User: What surface does the binder cover on this target, an antibiotic biosynthesis monooxygenase from Neisseriales?

Target sequence: MAVTARPDHSVRYACSGPWPQSAQGIVMSVFIFATLQCKPECTAAVCVAMRDMQQASRQEAGCQQYQVLQPADQSDVLHVFEAYQDMAAVEAHRVAAHYLAYREWVADKLAAPVEVKLLQPLD

Starting binder sequence: GEEEEEELEEEELRFALAMGRIELEQFFEALERGDFEKAEEALRLAAIFFANYYRRRRERRRRQQQ

Here is the predicted structure of the unmutated complex.
């Protein structure tokens, strides 16, 4: 029978960015992987702060996962794996009062800029 | 050494306390504007940071009393 037409072909390609949606408009989760390189003398304090930030971020309505990780063989490196329900939830996290205050606090404790990867599921 | 470890522990206490204060301010501001959902979230966040601050402070006091 008749195929449901998309509103506009240019909209399909222009609005998707890196975040695919199903034909039914289901919003896909957004994944983030961040890497912090701590100054060695600051690592202990940053680890404690990141445990606090993990607890706080998990309370955000759109945060689905927030896990701080450390390589088994690199004590001064921290990774954060994050999952949010959509990009709006990511934006809400980035302007949250606790996040902004943390960013200011941690800035002089890192040996390099934070590396952030915006990720999508392979399937 | 021991002096540097004590300064790091103090910084950890200050971080948790400061974060709790910020969320408590968010709570009262949200209440004033009638944003009760935000107020509830801010209160939960403040509780997390203050609980962590208090727990760390109790551990410091026990160690200092030994």
């Amino acid at each position: 029978m008749a195929v449901t037409a998309r509103p506009d072909h240019s909209v399909r390609y222009a609005c998707s960015g890196p975040w695919p949606q199903s034909a039914q408009g289901i919003v896909m989760s957004v994944f983030i992987f961040a890497t912090l390189q701590c100054k060695p003398e600051c690592t202990a304090a940053v680890c404690v702060a990141m445990r606090d930030m993990q607890q706080a971020s998990r309370q955000e309505a759109g945060c689905q996962q927030y896990q701080v990780l450390q390589p088994a063989d690199q004590s001064d490196v921290l990774h954060v794996f994050e999952a949010y329900q959509d990009m709006a939830a990511v934006e809400a996290h980035r302007v949250a009062a606790h996040y902004l205050a943390y960013r200011e606090w941690v800035a002089d404790k890192l040996a390099a800029p934070v590396e952030v990867k915006l990720l999508q599921p392979l399937d | 050494g021991e002096e540097e470890e004590e300064e790091l522990e103090e910084e950890e206490l200050r971080f948790a306390l400061a974060m709790g204060r910020i969320e408590l301010e968010q709570f009262f501001e949200a209440l004033e504007r009638g944003d009760f959902e935000k107020a509830e979230e801010a209160l939960r966040l403040a509780a997390i940071f203050f609980a962590n601050y208090y727990r760390r402070r109790r551990e410091r006091r026990r160690r200092q009393q030994q």

Model: It covers a mostly helical patch. One target stretch runs from Ala45 and Val48 through Asp52 to Gln59, and another from Ala97 and His98 to Trp105, with Lys109 in a loop beyond. The binder's first helix lays Phe15 across both stretches, while its second sets Leu45, Ile48 and Phe49 around target Ala56 and Gln59. All structures and outcomes here come from a structural model, so they are plausible predictions that no measurement has confirmed.

User: Taking the starting binder as the reference, what does L8E+E23H do?

Model: It is predicted to weaken binding greatly. Binder Leu8 rests on target Ala45, whereas glutamate only grazes that area, perhaps because a charge suits a methyl group poorly. Binder His23 keeps a hydrogen bond to target His98 but loses the one to its backbone. Either change could be responsible.

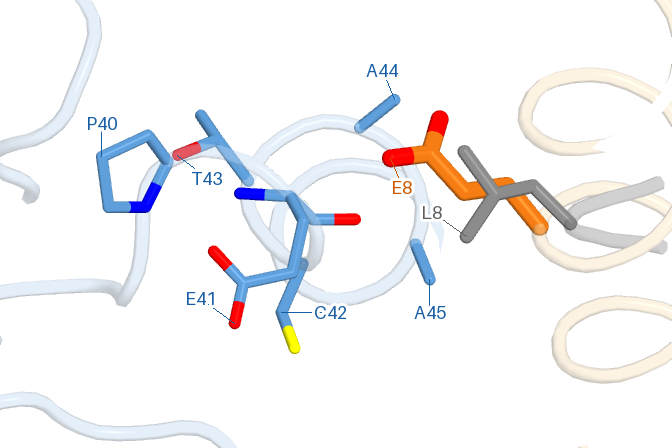
L8E near target Pro40 through Ala45, with the old side chain gray, the new one orange and target residues blue. These views use one predicted model apiece and draw its polar contacts as dashes; some don't hold up in repeat predictions, and the text doesn't count them.

User: What about E11M+N52P?

Model: Affinity is expected to fall sharply, and the model cannot place the binder reliably. Methionine cannot reproduce binder Glu11's hydrogen bond to target Trp105 or its salt bridge to Lys109. Proline removes binder Asn52's hydrogen bonds to target Asp52 and Gln55, and may distort the second helix.

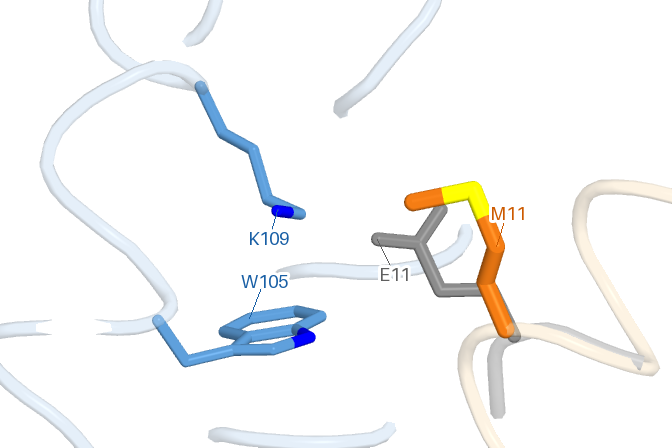
E11M beside target Trp105 and Lys109, overlaid on the earlier design's pose.

User: And E23S+R56H?

Model: This design is far inferior by the score, with an uncertain binding position. Serine is probably too short for binder Glu23's hydrogen bonds to target His98. Histidine, shorter than arginine and mostly neutral, is a poor substitute in binder Arg56's salt bridge to target Asp52.

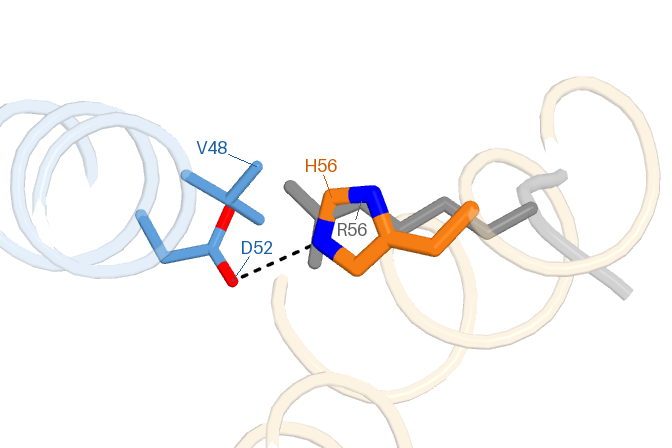
R56H with target Val48 and Asp52.

User: How does E12Y+A16Y fare?

Model: The pair is expected to reduce affinity severely, and no dependable complex emerges. In the reference, binder Glu12 lies against target Val48, and binder Ala16 just reaches target Asp52. Two large rings may crowd this stretch and hold the helices apart.

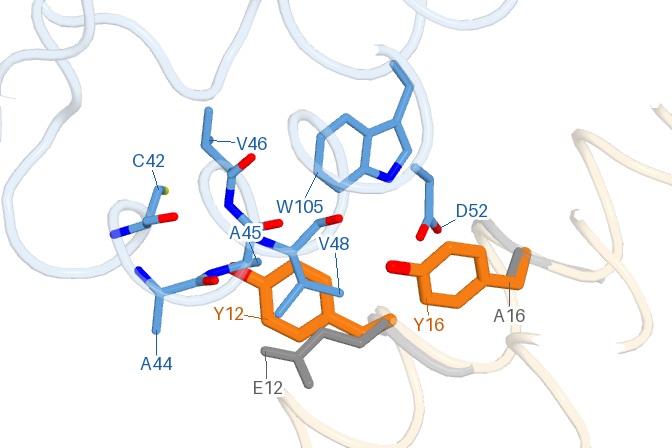
E12Y+A16Y around target Ala45, Val48 and Asp52, overlaid on the earlier pose.

User: What happens with R14K+Y54F?

Model: Predicted binding is essentially unchanged, so the reference stays. Neither binder position has a lasting target contact before or after, and both changes are conservative. Binder Arg44 loses its hydrogen bond to the backbone of target Gln59, at little apparent cost.

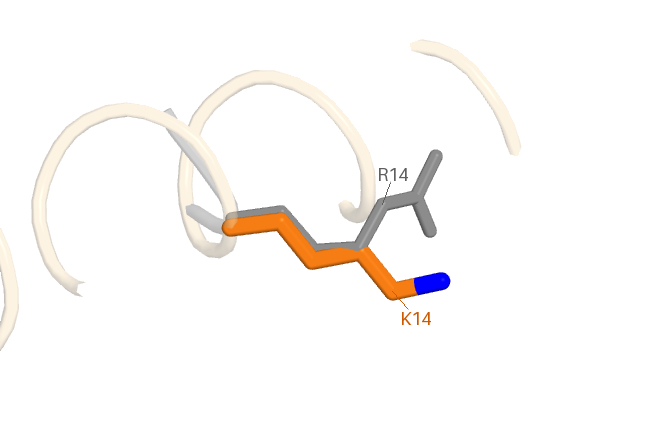
R14K, with no target residue close enough to draw.

User: What does E11Q+F15Q give?

Model: Much weaker predicted binding, without a trustworthy arrangement of the chains. Binder Phe15 normally nestles among target Ala49, Asp52, Met53, Tyr102 and Trp105, a largely nonpolar hollow that glutamine probably fills badly. Binder Gln11 also lacks the charge to pair with target Lys109.

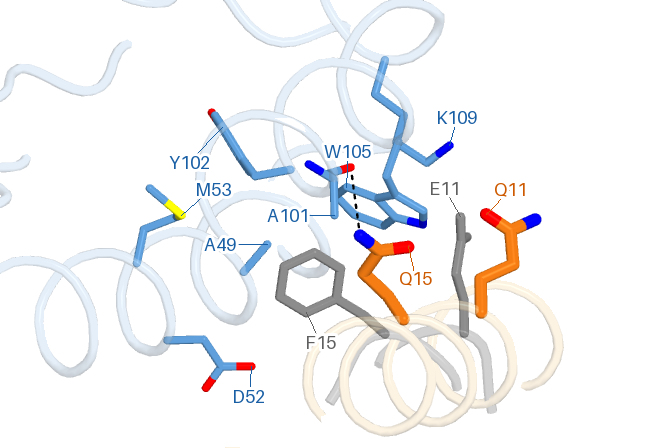
F15Q+E11Q with target Ala49, Met53, Tyr102, Trp105 and Lys109.

User: How about I48V+F49W on the second helix?

Model: By the score it is greatly inferior, and its placement is unresolved. Binder Ile48 leans on target Gln55 and Gln59, while binder Phe49 fits among target Asp52, Ala56 and His98. Valine shortens one contact surface, and tryptophan may be too bulky for the other.

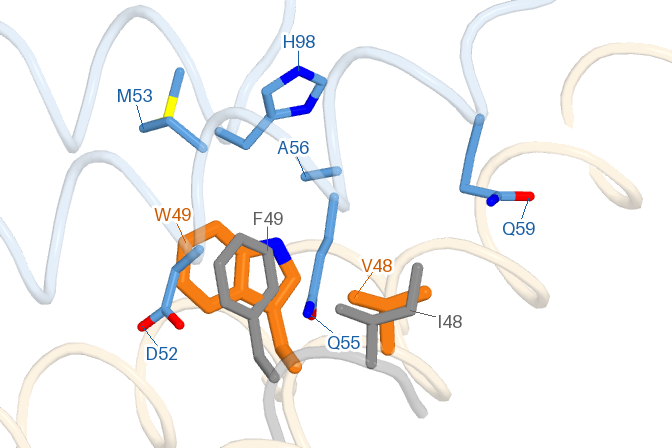
F49W+I48V near target Asp52, Gln55, Ala56, Gln59 and His98.

User: What is the outcome of E12K+R56F?

Model: A steep drop in affinity is expected, again with no reliable docking. Both original binder residues flank target Val48. Lysine reverses the charge at position 12, and phenylalanine cannot form Arg56's salt bridge to target Asp52, so altered electrostatics may contribute.

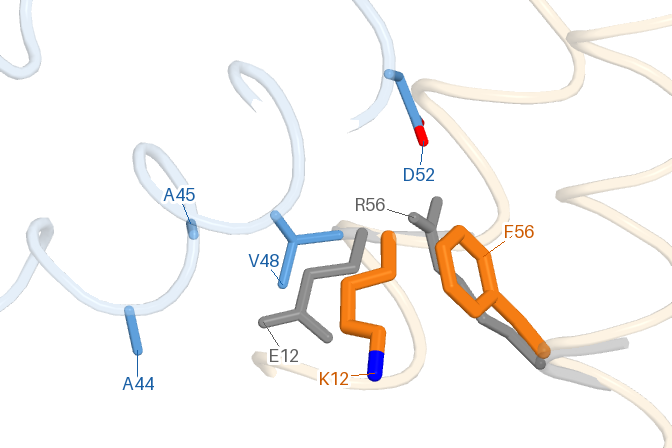
R56F+E12K around target Val48 and Asp52.

User: And M19F+E23Q?

Model: These changes are predicted to weaken binding substantially. Binder Phe19 retains methionine's contacts with target His98 and Ala101 and adds Met53 and Tyr102. Binder Gln23, however, only brushes target His98, losing glutamate's hydrogen bonds. Touching more residues need not mean fitting better, and the rigid ring may sit awkwardly.

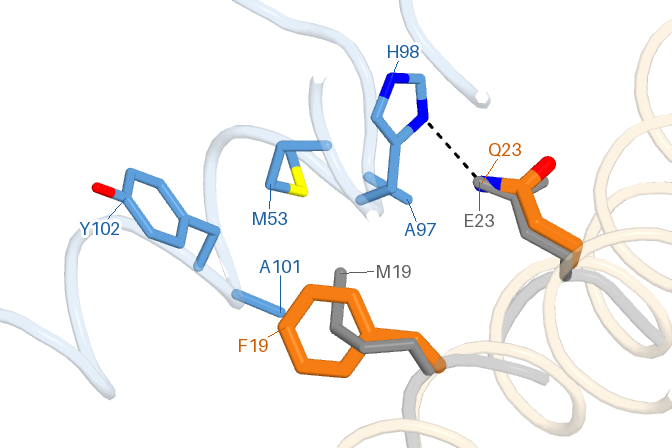
M19F+E23Q with target Met53, His98, Ala101 and Tyr102.

User: What comes of A18I+E23S?

Model: It is expected to enhance affinity and becomes the reference. Binder position 18 has no persistent target contact with either residue, and Ser23 gives up the hydrogen bonds to target His98. Elsewhere, binder Glu41 now meets target Glu60 and hydrogen-bonds to the backbone of Ala61, suggesting a small shift in seating. Glu23's bonds look dispensable, which casts suspicion on R56H in the earlier pairing with E23S.

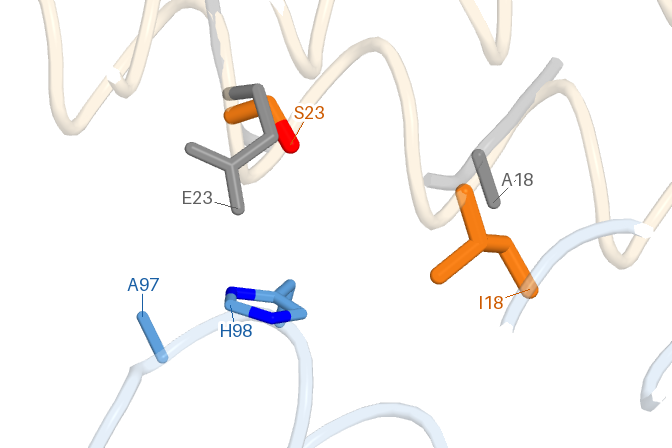
E23S+A18I with target Ala97 and His98.

User: From there, what does F49N+R56I do?

Model: Predicted binding weakens drastically, and the binder has no well-defined position. Asparagine replaces the binder ring lying against target Asp52 and Ala56 with a small polar group. Isoleucine removes the salt bridge to Asp52, so both changes disturb the same part of the target.

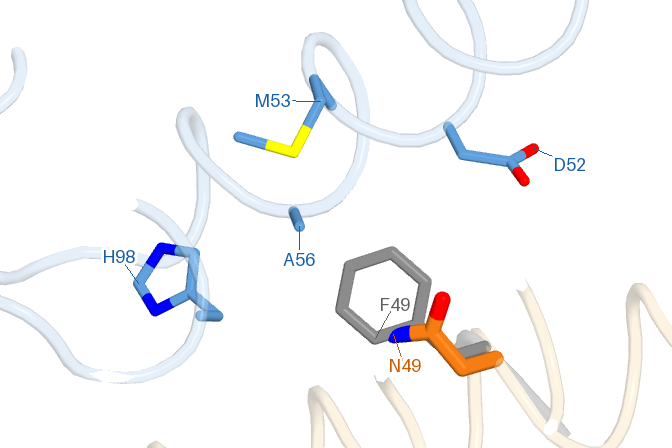
F49N near target Asp52, Ala56 and His98, overlaid on the earlier pose.

User: How does E12L+N52L compare?

Model: It is inferior by the score. Binder Leu12 touches target Ala45 and Val48, as glutamate does in the reference. Binder Leu52 stays against target Asp52 but cannot make asparagine's hydrogen bonds to it and Gln55. Leaving those polar groups without their partner is a plausible cost.

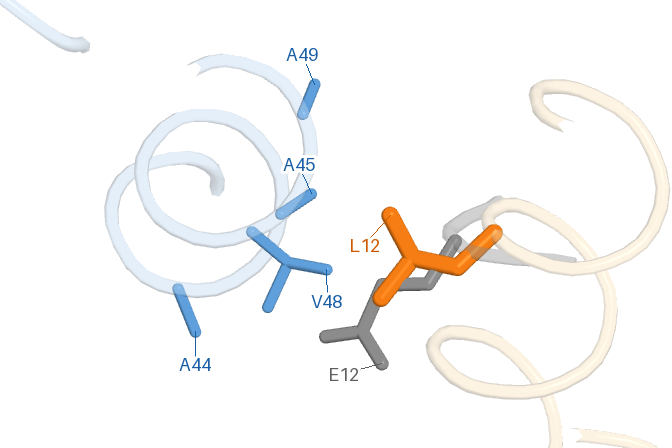
E12L with target Ala44, Ala45, Val48 and Ala49.

User: What about I22A+L45I?

Model: This design is predicted to strengthen binding and takes over as the reference. Binder Ala22 keeps target Ala97 but no longer reaches Ala101, while binder Ile45 keeps leucine's contacts with target Ala56, Gln59 and His98. Farther off, binder Leu8 gains contact with target Ala44 and Ala45, and binder Glu11 settles against target Trp105. The helices may sit better, though neither change can be credited alone.

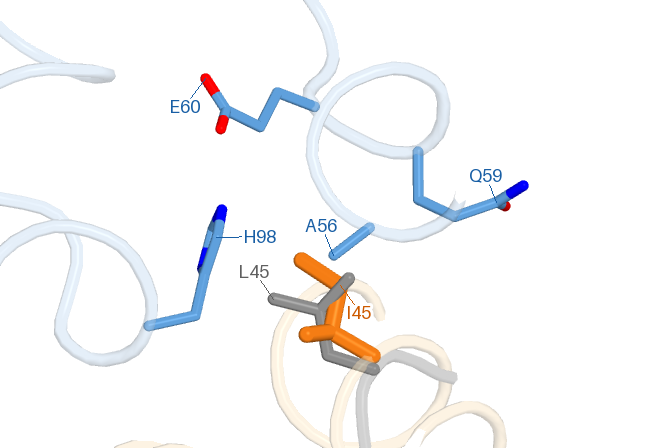
L45I with target Ala56, Gln59, Glu60 and His98.

User: And F15L+R56Y?

Model: The pair is expected to reduce affinity. Binder Leu15 keeps target Ala49 and Trp105 but loses Asp52 and Tyr102, suggesting an underfilled hollow. Binder Tyr56 touches target Val48 and trades the salt bridge to Asp52 for a hydrogen bond. Binder Met19 also slips off target His98 and Ala101.

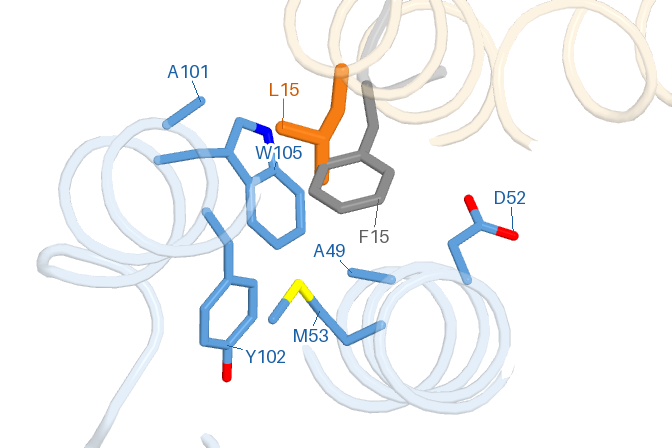
F15L with target Ala49, Asp52, Tyr102 and Trp105.

User: What does E12R+I18L give?

Model: A design that is inferior by the score. Binder Arg12 still touches target Val48, and binder Leu18 rests on target Trp105, which isoleucine only skims. Binder Ile45 loses target Ala56, but these contacts do not clearly explain the decline.

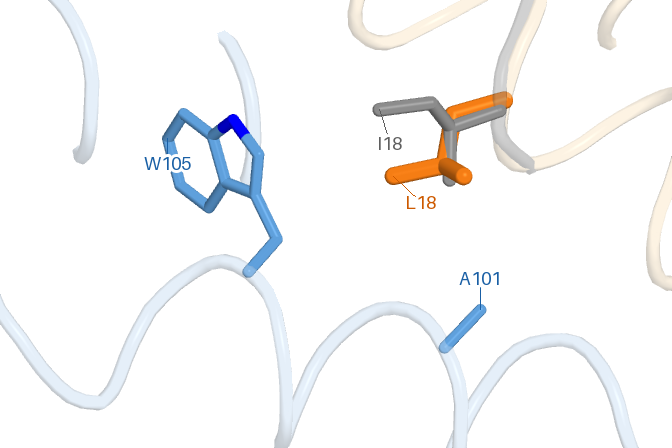
I18L with target Ala101 and Trp105.

User: How does F15L+I48T fare?

Model: Binding is predicted to weaken. Of phenylalanine's target partners, binder Leu15 now retains only Trp105. Binder Thr48 keeps target Gln55 and swaps isoleucine's packing against Gln59 for a hydrogen bond. Both designs containing F15L lose contacts in the hollow, consistent with a need for the larger ring.

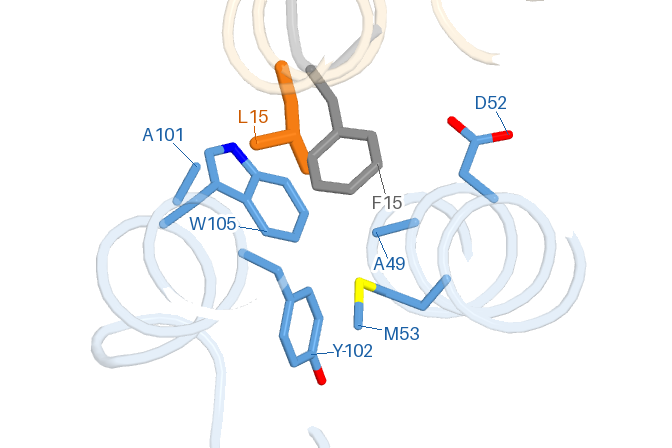
F15L among target Ala49, Met53, Tyr102 and Trp105.

User: What happens with E12L+R14E?

Model: It is superior by the score and becomes the reference. Binder Leu12 covers target Ala45 as well as Val48, a sensible nonpolar match, although binder Glu11 loses its hydrogen bond to target Trp105. Position 14 remains off the interface, so any effect there is probably indirect. The result hints that N52L is the liability in E12L+N52L, though the backgrounds differ.

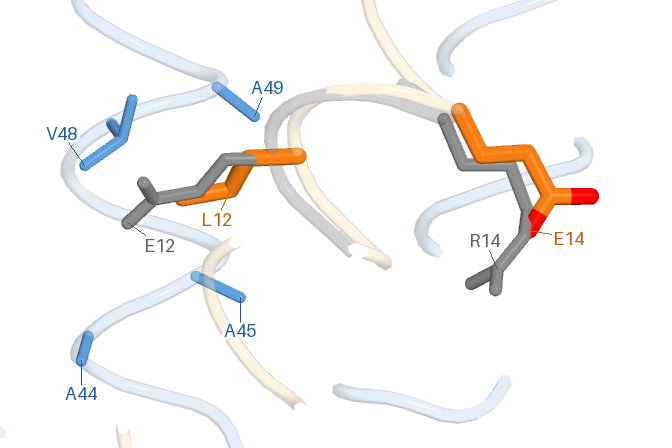
E12L+R14E with target Ala44, Ala45, Val48 and Ala49.

User: And R44F+I45T?

Model: Lower affinity is expected. Binder Arg44 hydrogen-bonds to both the side chain and backbone of target Gln59, whereas phenylalanine finds no stable partner. Binder Thr45 keeps target His98 but loses Ala56 and Gln59. Together they appear to loosen the hold around Gln59.

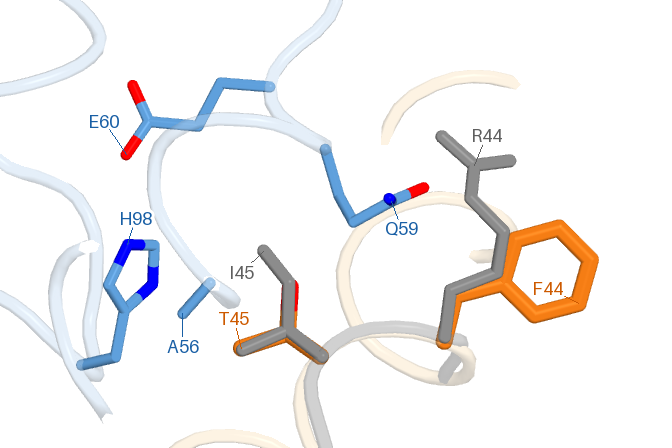
I45T+R44F near target Ala56, Gln59, Glu60 and His98.

User: What does I48M+F49E do?

Model: It is predicted to weaken binding markedly, leaving the binder's placement in doubt. Glutamate replaces binder Phe49's ring with a negative charge near target Asp52, which probably repels it. Methionine puts a more flexible chain where binder Ile48 meets target Gln55 and Gln59.

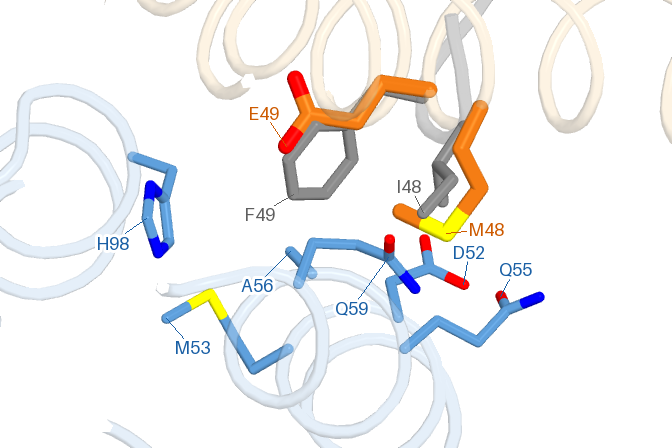
I48M+F49E near target Asp52, Gln55, Gln59 and His98, overlaid on the earlier pose.

User: Which design is best overall?

Model: The one carrying E12L+R14E+A18I+I22A+E23S+L45I. It is far superior to the start by the score, and its interface is modelled with confidence.

Final binder sequence: GEEEEEELEEELLEFALIMGRASLEQFFEALERGDFEKAEEALRIAAIFFANYYRRRRERRRRQQQ

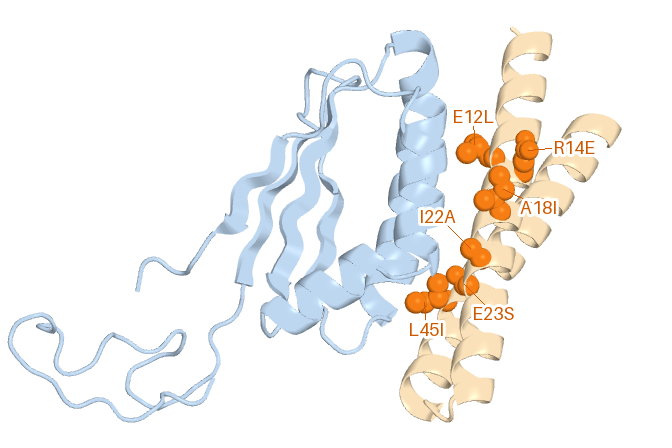
The final complex, with the target pale blue, the binder pale orange and side chains that differ from the start as orange spheres.

User: So what does this target want from a binder?

Model: The predictions favor two phenylalanines at the center: binder Phe15 among target Ala49, Tyr102 and Trp105, and binder Phe49 between target Asp52, Ala56 and His98. Aliphatic side chains surround them, with binder Leu8 and Leu12 over target Ala44, Ala45 and Val48, Met19 against target His98 and Ala101, and Ile45 and Ile48 beside target Gln59. Small residues suffice at binder positions 22 and 23.

They also favor matched polar partners: binder Glu11 for target Lys109, binder Arg44 for target Gln59, binder Asn52 for target Asp52 and Gln55, and binder Arg56 for target Asp52.

Changes come in pairs, so individual preferences remain inferences. With that caution, the predictions argue against replacing either phenylalanine, removing the partners of target Asp52, adding proline within a helix, or putting a positive charge at binder position 12 or bulky rings at 12, 16 and 19.